Mutating a minibinder against a TerD domain-containing protein

A tyrosine on a surface loop marks the site on this target, a TerD domain-containing protein from Actinomycetes. Beside it lies a hydrophobic patch with a largely acidic rim. All structures and binding effects described here are computed predictions, not measurements.

Target sequence: MFTTLRDENGAALDYVTMALGWDPVRPGRWFGAPGKDIDLNASALLFAGDQIADVVYHEQLSSRDGAVRHLGDSTTGEGKGDNEIITVDLTRLSPEITAAVFIVTCYTGQTFEQIENAFCRLIDSVSGIELARFDLSAGGSHTGLVMCKVYRSDGVWQFESIGETMRAEHPAEAVPLVREFLATRI

Starting minibinder, 64 residues: QRRRDRADRERFREIFRELFIRIFNTKDKEERRRLLKQLRPLIERYNSRRARRFYRILARIFKR

The predicted pose of the binder on its target:
Amino acid sequence: MFTTLRDENGAALDYVTMALGWDPVRPGRWFGAPGKDIDLNASALLFAGDQIADVVYHEQLSSRDGAVRHLGDSTTGEGKGDNEIITVDLTRLSPEITAAVFIVTCYTGQTFEQIENAFCRLIDSVSGIELARFDLSAGGSHTGLVMCKVYRSDGVWQFESIGETMRAEHPAEAVPLVREFLATRI
Amino acid sequence: QRRRDRADRERFREIFRELFIRIFNTKDKEERRRLLKQLRPLIERYNSRRARRFYRILARIFKR
Repeated sequence: MFTTLRDENGAALDYVTMALGWDPVRPGRWFGAPGKDIDLNASALLFAGDQIADVVYHEQLSSRDGAVRHLGDSTTGEGKGDNEIITVDLTRLSPEITAAVFIVTCYTGQTFEQIENAFCRLIDSVSGIELARFDLSAGGSHTGLVMCKVYRSDGVWQFESIGETMRAEHPAEAVPLVREFLATRI
Repeated sequence: QRRRDRADRERFREIFRELFIRIFNTKDKEERRRLLKQLRPLIERYNSRRARRFYRILARIFKR
């Protein structure tokens, strides 16, 4: 199932935002977790067909073409609801880029069931309309999620919700799974 | 020494992105091992916990 990235007037969206939020660790007992700070990371893998063309994550805050930008790396989950944000300018993505895959990983190793109020979502950046949302707290004993794919076909940007959980604490660990998954869908 | 460390971290990030991309795109195991060997001294020079973790992850993923 795919959705064309268009606004209510049928115009192509120019900008989308992947947002990631969670609550900081609270004092006291909670099941299965030591009392450590939780560091969820948002990442984008950029593909030209089935080849990686670029990566945006906590060590690389901008794509080479400037179209994909990571707007901060929260290490504790403090602050307002969306703790990490990746923006995509769909009009600036280099012509060879056919897809961006958004990924969540827990850098500190907690499973999603150990993290309160964790979520990620895809948003039309201009209107603020939420295109997709995933409740990470329902993600069980996994540390990573392949959230969604934003891709173009015949020049038209579309998105597909994925929601596949995985054991990954760093975006590099997600690449083999994403690649296998991506090859069956394009 | 301090100036070198800042410039080295920026250069490291650019090299790191390039190696990330090449390591996962190449099908040649000998090239992949060579690329991983290139990364090790850069990680030691920059002395970053995140870079060392990334190197260990890559080595684990591609070790047979």

Binder helix 1 lies across target I52 to V55, while helix 3 meets target Y107 and E169 to E173. Each candidate mutates the binder and is compared with the current lead, initially the starting design.

1. Binder F16 grazes target Y57, I21 rests on target I52, A53 and D54, and R53 bonds to target E169 and the Y107 backbone. Is F16D/I21L/R53L predicted to be beneficial, detrimental or neutral? Result: Strongly detrimental. D16 hydrogen-bonds to Y57, L21 loses D54, and L53 keeps only packing against Y107. Leucine cannot supply arginine's polar bonds, which probably contributes.

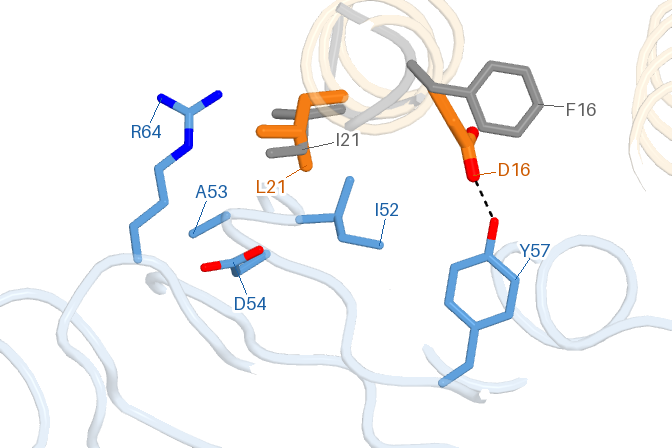
I21L and F16D near target I52, A53, D54 and Y57, with old side chains gray, new ones orange and target residues blue. In every panel, a dashed line is a polar contact in that particular model; some don't hold up in repeat predictions, and the text doesn't count them.

2. Further along helix 1 from I21, F24 covers target I52, A172 and V175, and N25 hydrogen-bonds to target R179 and the I52 backbone. Does I21V/F24W/N25D help, hurt or make no difference? Result: It badly hurts predicted binding. The binder cannot be reliably placed, so its contacts are unknown. One possible cause is that aspartate lacks asparagine's hydrogen-bond donor.

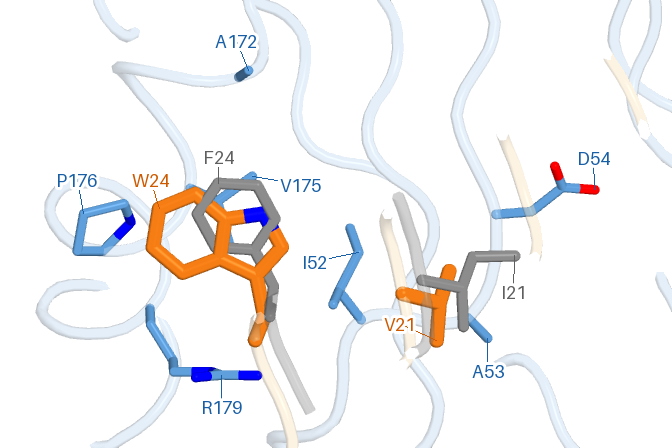
F24W and I21V with target I52, D54, V175 and R179.

3. On helix 1, R13 skims target E59 and Q60, E14 has no stable partner, and R17 pairs with target D54 near target R64. Would R13Y/E14Y/R17S lose grip? Result: No, its predicted grip stays about the same, and the lead is unchanged. Y13 lies against E59, Y14 against Q60 and R64, and S17 hydrogen-bonds to Q60 and R64. These contacts, with less repulsion from R64, may offset the lost salt bridge.

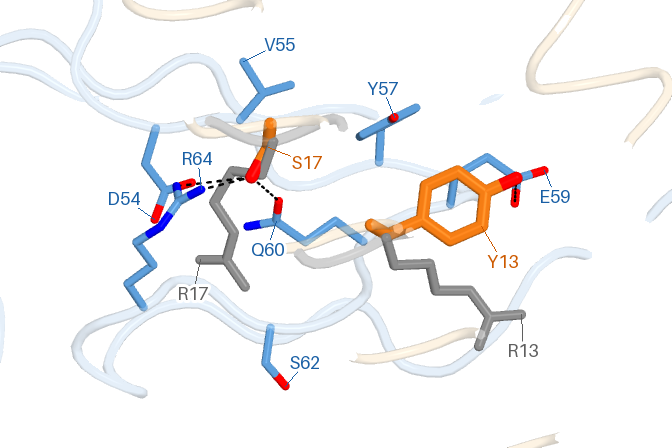
R17S and R13Y with target D54, E59, Q60 and R64.

4. Binder F16 sits by target Y57, F24 covers the hydrophobic patch, and N25 bonds to target I52 and R179. Should I expect F16I/F24I/N25V to leave binding intact, or change it? Result: Expect a large change for the worse. No trustworthy placement emerges. Valine cannot make asparagine's side-chain hydrogen bonds, and the added beta-branched residues may strain helix 1.

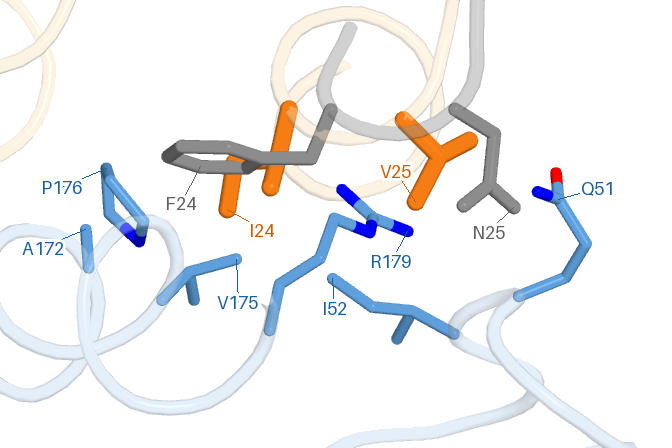
F24I and N25V, overlaid on the current lead's pose, with target Q51, I52 and R179.

5. On helix 3, I57 touches target H170 and E173, and R60 pairs with E173; on helix 1, F16 brushes target Y57. Which label fits F16V/I57K/R60W: beneficial, detrimental or neutral? Result: Detrimental, by prediction. K57 forms salt bridges to target E169 and E173, but V16 and W60 make no lasting contact. The new charge pairs may not repay the loss of R60's bridge and the packing on H170.

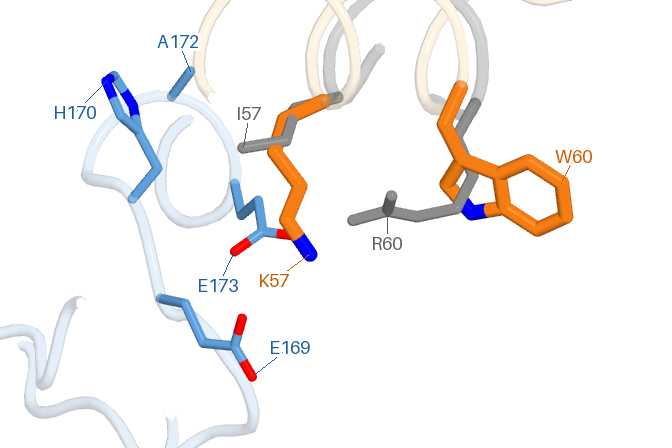
I57K and R60W with target E169, H170 and E173.

6. Binder R17 pairs with target D54, while F54 and I57 together cover target H170, A172 and E173. How does R17Y/F54Y/I57G rate: helps, hurts or neutral? Result: It hurts modelled binding severely. The complex is too uncertain for contacts to be read. Glycine removes a packing side chain and tends to loosen helices, a plausible part of the cause.

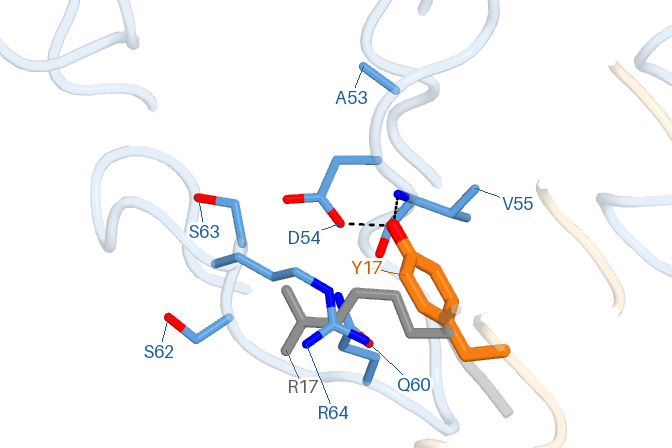
R17Y with target D54, Q60 and R64.

7. Binder F16 just reaches target Y57, and I57 leans on target H170 and E173. If F16A/I57L were made, would it lose grip? Result: Yes, its predicted grip would loosen. Both new residues keep the same partners, so their contacts do not explain the drop. Elsewhere, binder R50 loses its packing on target H58 and its salt bridge to target D73, which may matter.

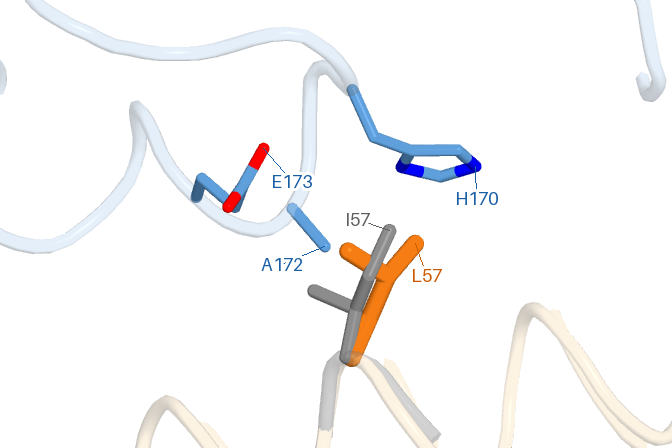
I57L with target H170, A172 and E173.

8. I43, on binder helix 2, has no regular target partner, while I57 meets target H170 and E173. Should I expect I43A/I57V to preserve binding, or change it? Result: Expect a change for the better, and this candidate becomes the current lead. A43 stays off the target and V57 keeps the same neighbours, so contacts leave the gain unexplained. Compact valine may fit better, or alanine may let the helices settle differently; neither mutation is tested alone.

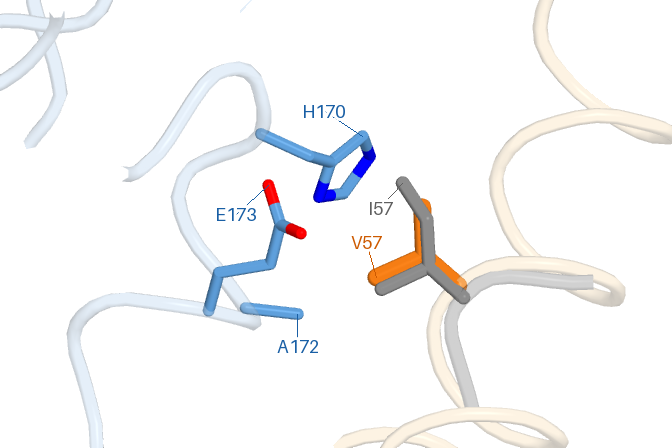
I57V with target H170, A172 and E173.

9. In the new lead, F20 packs against target L45, V55, A172 and V175, F24 shares that patch, and R53 bonds to target Y107 and E169. Is F20I/F24Q/R53K beneficial, detrimental or neutral? Result: Highly detrimental to predicted binding. I20 loses steady contact, Q24 gives up A172 and V175, and K53 keeps the E169 bridge but leaves Y107. Reduced hydrophobic cover and the missing Y107 bond are likely costs.

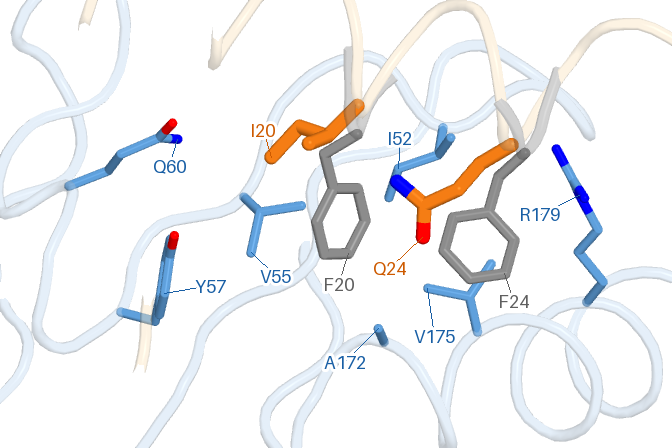
F24Q and F20I with target I52, V55, A172 and V175.

10. Binder R17, E18 and R50 form salt bridges with target D54, R64 and D39, respectively. Does R17H/E18D/R50E help, hurt or do neither? Result: It hurts computed binding. H17 hydrogen-bonds to D54 and R64, D18 disengages, and E50 hydrogen-bonds to target H58, Y107 and H170. These bonds seem a poor trade for the salt bridges, particularly with E50 against the target's acidic E59.

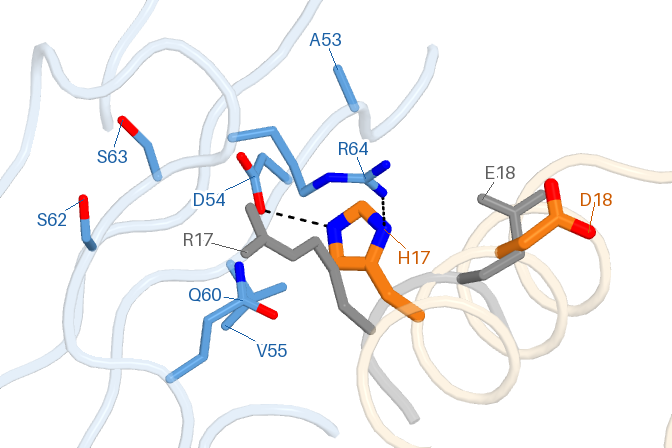
R17H and E18D with target D54, Q60 and R64.

11. Neither E30 on helix 2 nor F62 on helix 3 consistently touches the target. Would E30A/F62Y lose grip? Result: Yes, its modelled grip would weaken. The replacements also stay clear, leaving no direct explanation. Binder F20 loses target L45 and binder I21 loses target D54, suggesting an indirect shift.

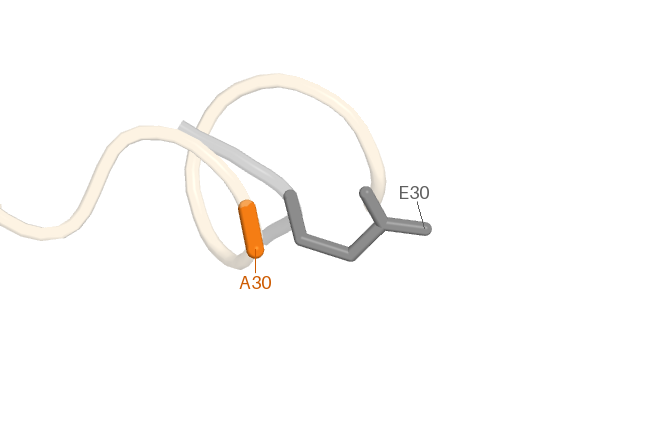
E30A, with no target residue near enough to draw.

12. Binder E14 now pairs with target R64, I21 lies on target I52 to D54, and R53 holds target Y107 and E169. Should I expect E14Y/I21L/R53W to leave binding as it is, or alter it? Result: Expect it to become much worse. Y14 finds no stable partner, L21 keeps its neighbours, and W53 packs against target Y107, E169 and H170 without polar bonds. Aromatic bulk appears not to replace the lost charge pairs.

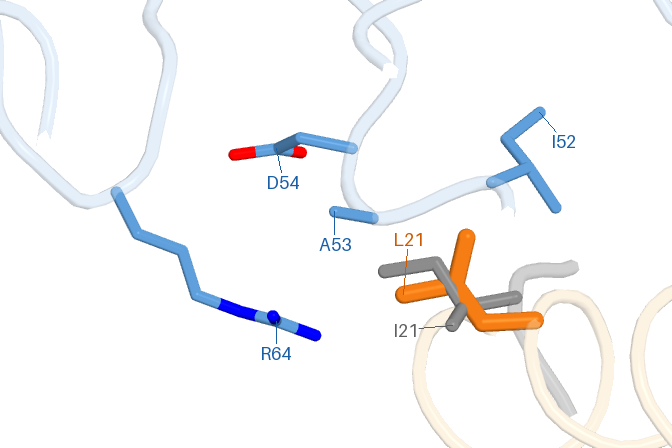
I21L with target I52, A53, D54 and R64.

13. Binder F24 covers target I52, A172 and V175, Y46 on helix 2 grazes target E59, and R50 engages target D39, H58 and E59. Which label suits F24A/Y46M/R50P: beneficial, detrimental or neutral? Result: The prediction is detrimental. A24 only brushes target I52 and R179, M46 has no steady partner, and P50 retains just E59. Proline removes a salt bridge and may disturb helix 3, though its share is not isolated.

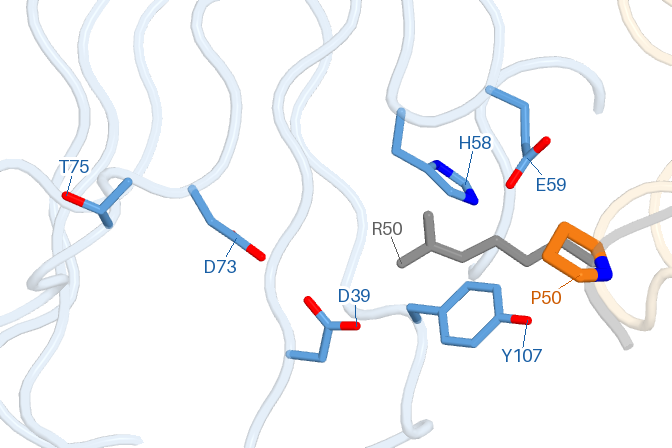
R50P with target D39, H58, E59 and D73.

14. On helix 1, I15 stays off the target, while R17 bonds to target D54, Q60 and the S62 backbone. How does I15Q/R17H rate: helps, hurts or neutral? Result: It hurts predicted binding. Q15 remains unengaged, and H17 hydrogen-bonds to target Q60 and R64 but loses D54 and S62. Shorter, mostly uncharged histidine probably substitutes poorly without compensating contacts like those in candidate 3.

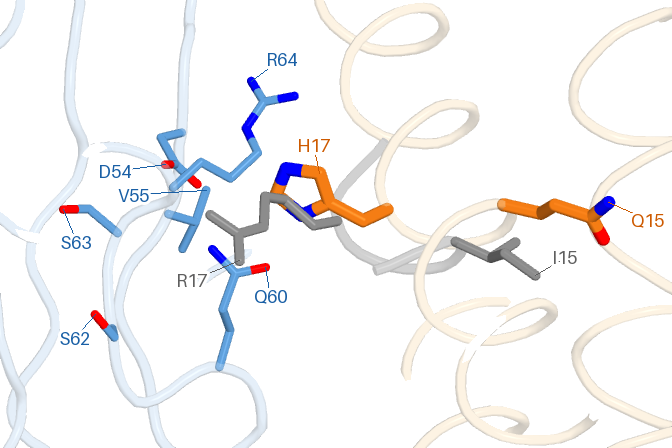
R17H and I15Q with target D54, Q60, S62 and R64.

15. Binder E18 pairs with target R64, F24 rests on target I52, A172 and V175, and F54 touches target H170. If E18D/F24A/F54L were made, would it lose grip? Result: No, its predicted grip would tighten, making it the current lead. D18 and L54 make only glancing contact, while A24 keeps the backbone hydrogen bond to target R179. Binder R17, F20 and V57 gain packing on target V55, Y57 and A172, respectively, although F20 leaves target L45 and V175. Smaller side chains may let the helices reseat, but no single mutation can be credited.

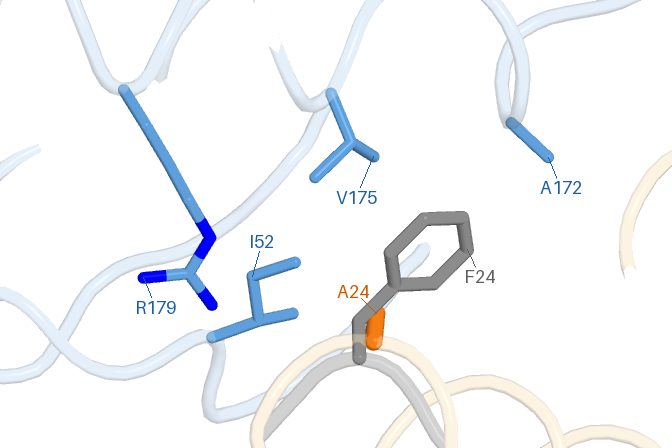
F24A with target I52, A172, V175 and R179.

The best design overall is candidate 15, which carries E18D/F24A/I43A/F54L/I57V and is predicted to bind far better than the start, with a confidently modelled interface.

Final sequence: QRRRDRADRERFREIFRDLFIRIANTKDKEERRRLLKQLRPLAERYNSRRARRLYRVLARIFKR

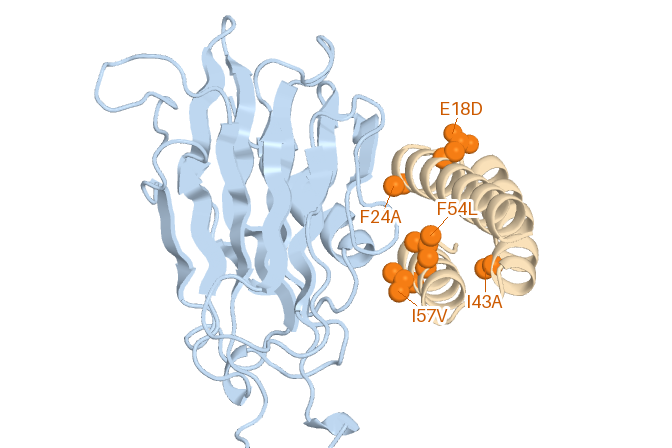
The final complex, with the target pale blue, the binder pale orange and side chains that differ from the start as orange spheres.

What does this target want from a binder? The predictions favor a hydrophobic centre: aromatic F20 on target V55, Y57 and A172, I21 on target I52, and compact V57 on target H170, A172 and E173, with binder I61 and F62 reaching target P176 and V175. At its edge, they favor the N25 amide bonding to target I52 and R179. Around it, they favor complementary charges: binder arginines 13, 17, 50, 53 and 60 facing target E59, D54, D73, E169 and E173, respectively, and binder E14 facing target R64.

Because mutations come in groups, lessons about single positions remain inferences. Binder positions 24 and 54 need not be aromatic, and R13 and R17 can go when other contacts compensate. The predictions disfavor the candidates that replace I21, N25, R50 or R53, and even lightly engaged F16, along with those placing histidine or tyrosine at 17, or glycine, lysine or leucine at 57.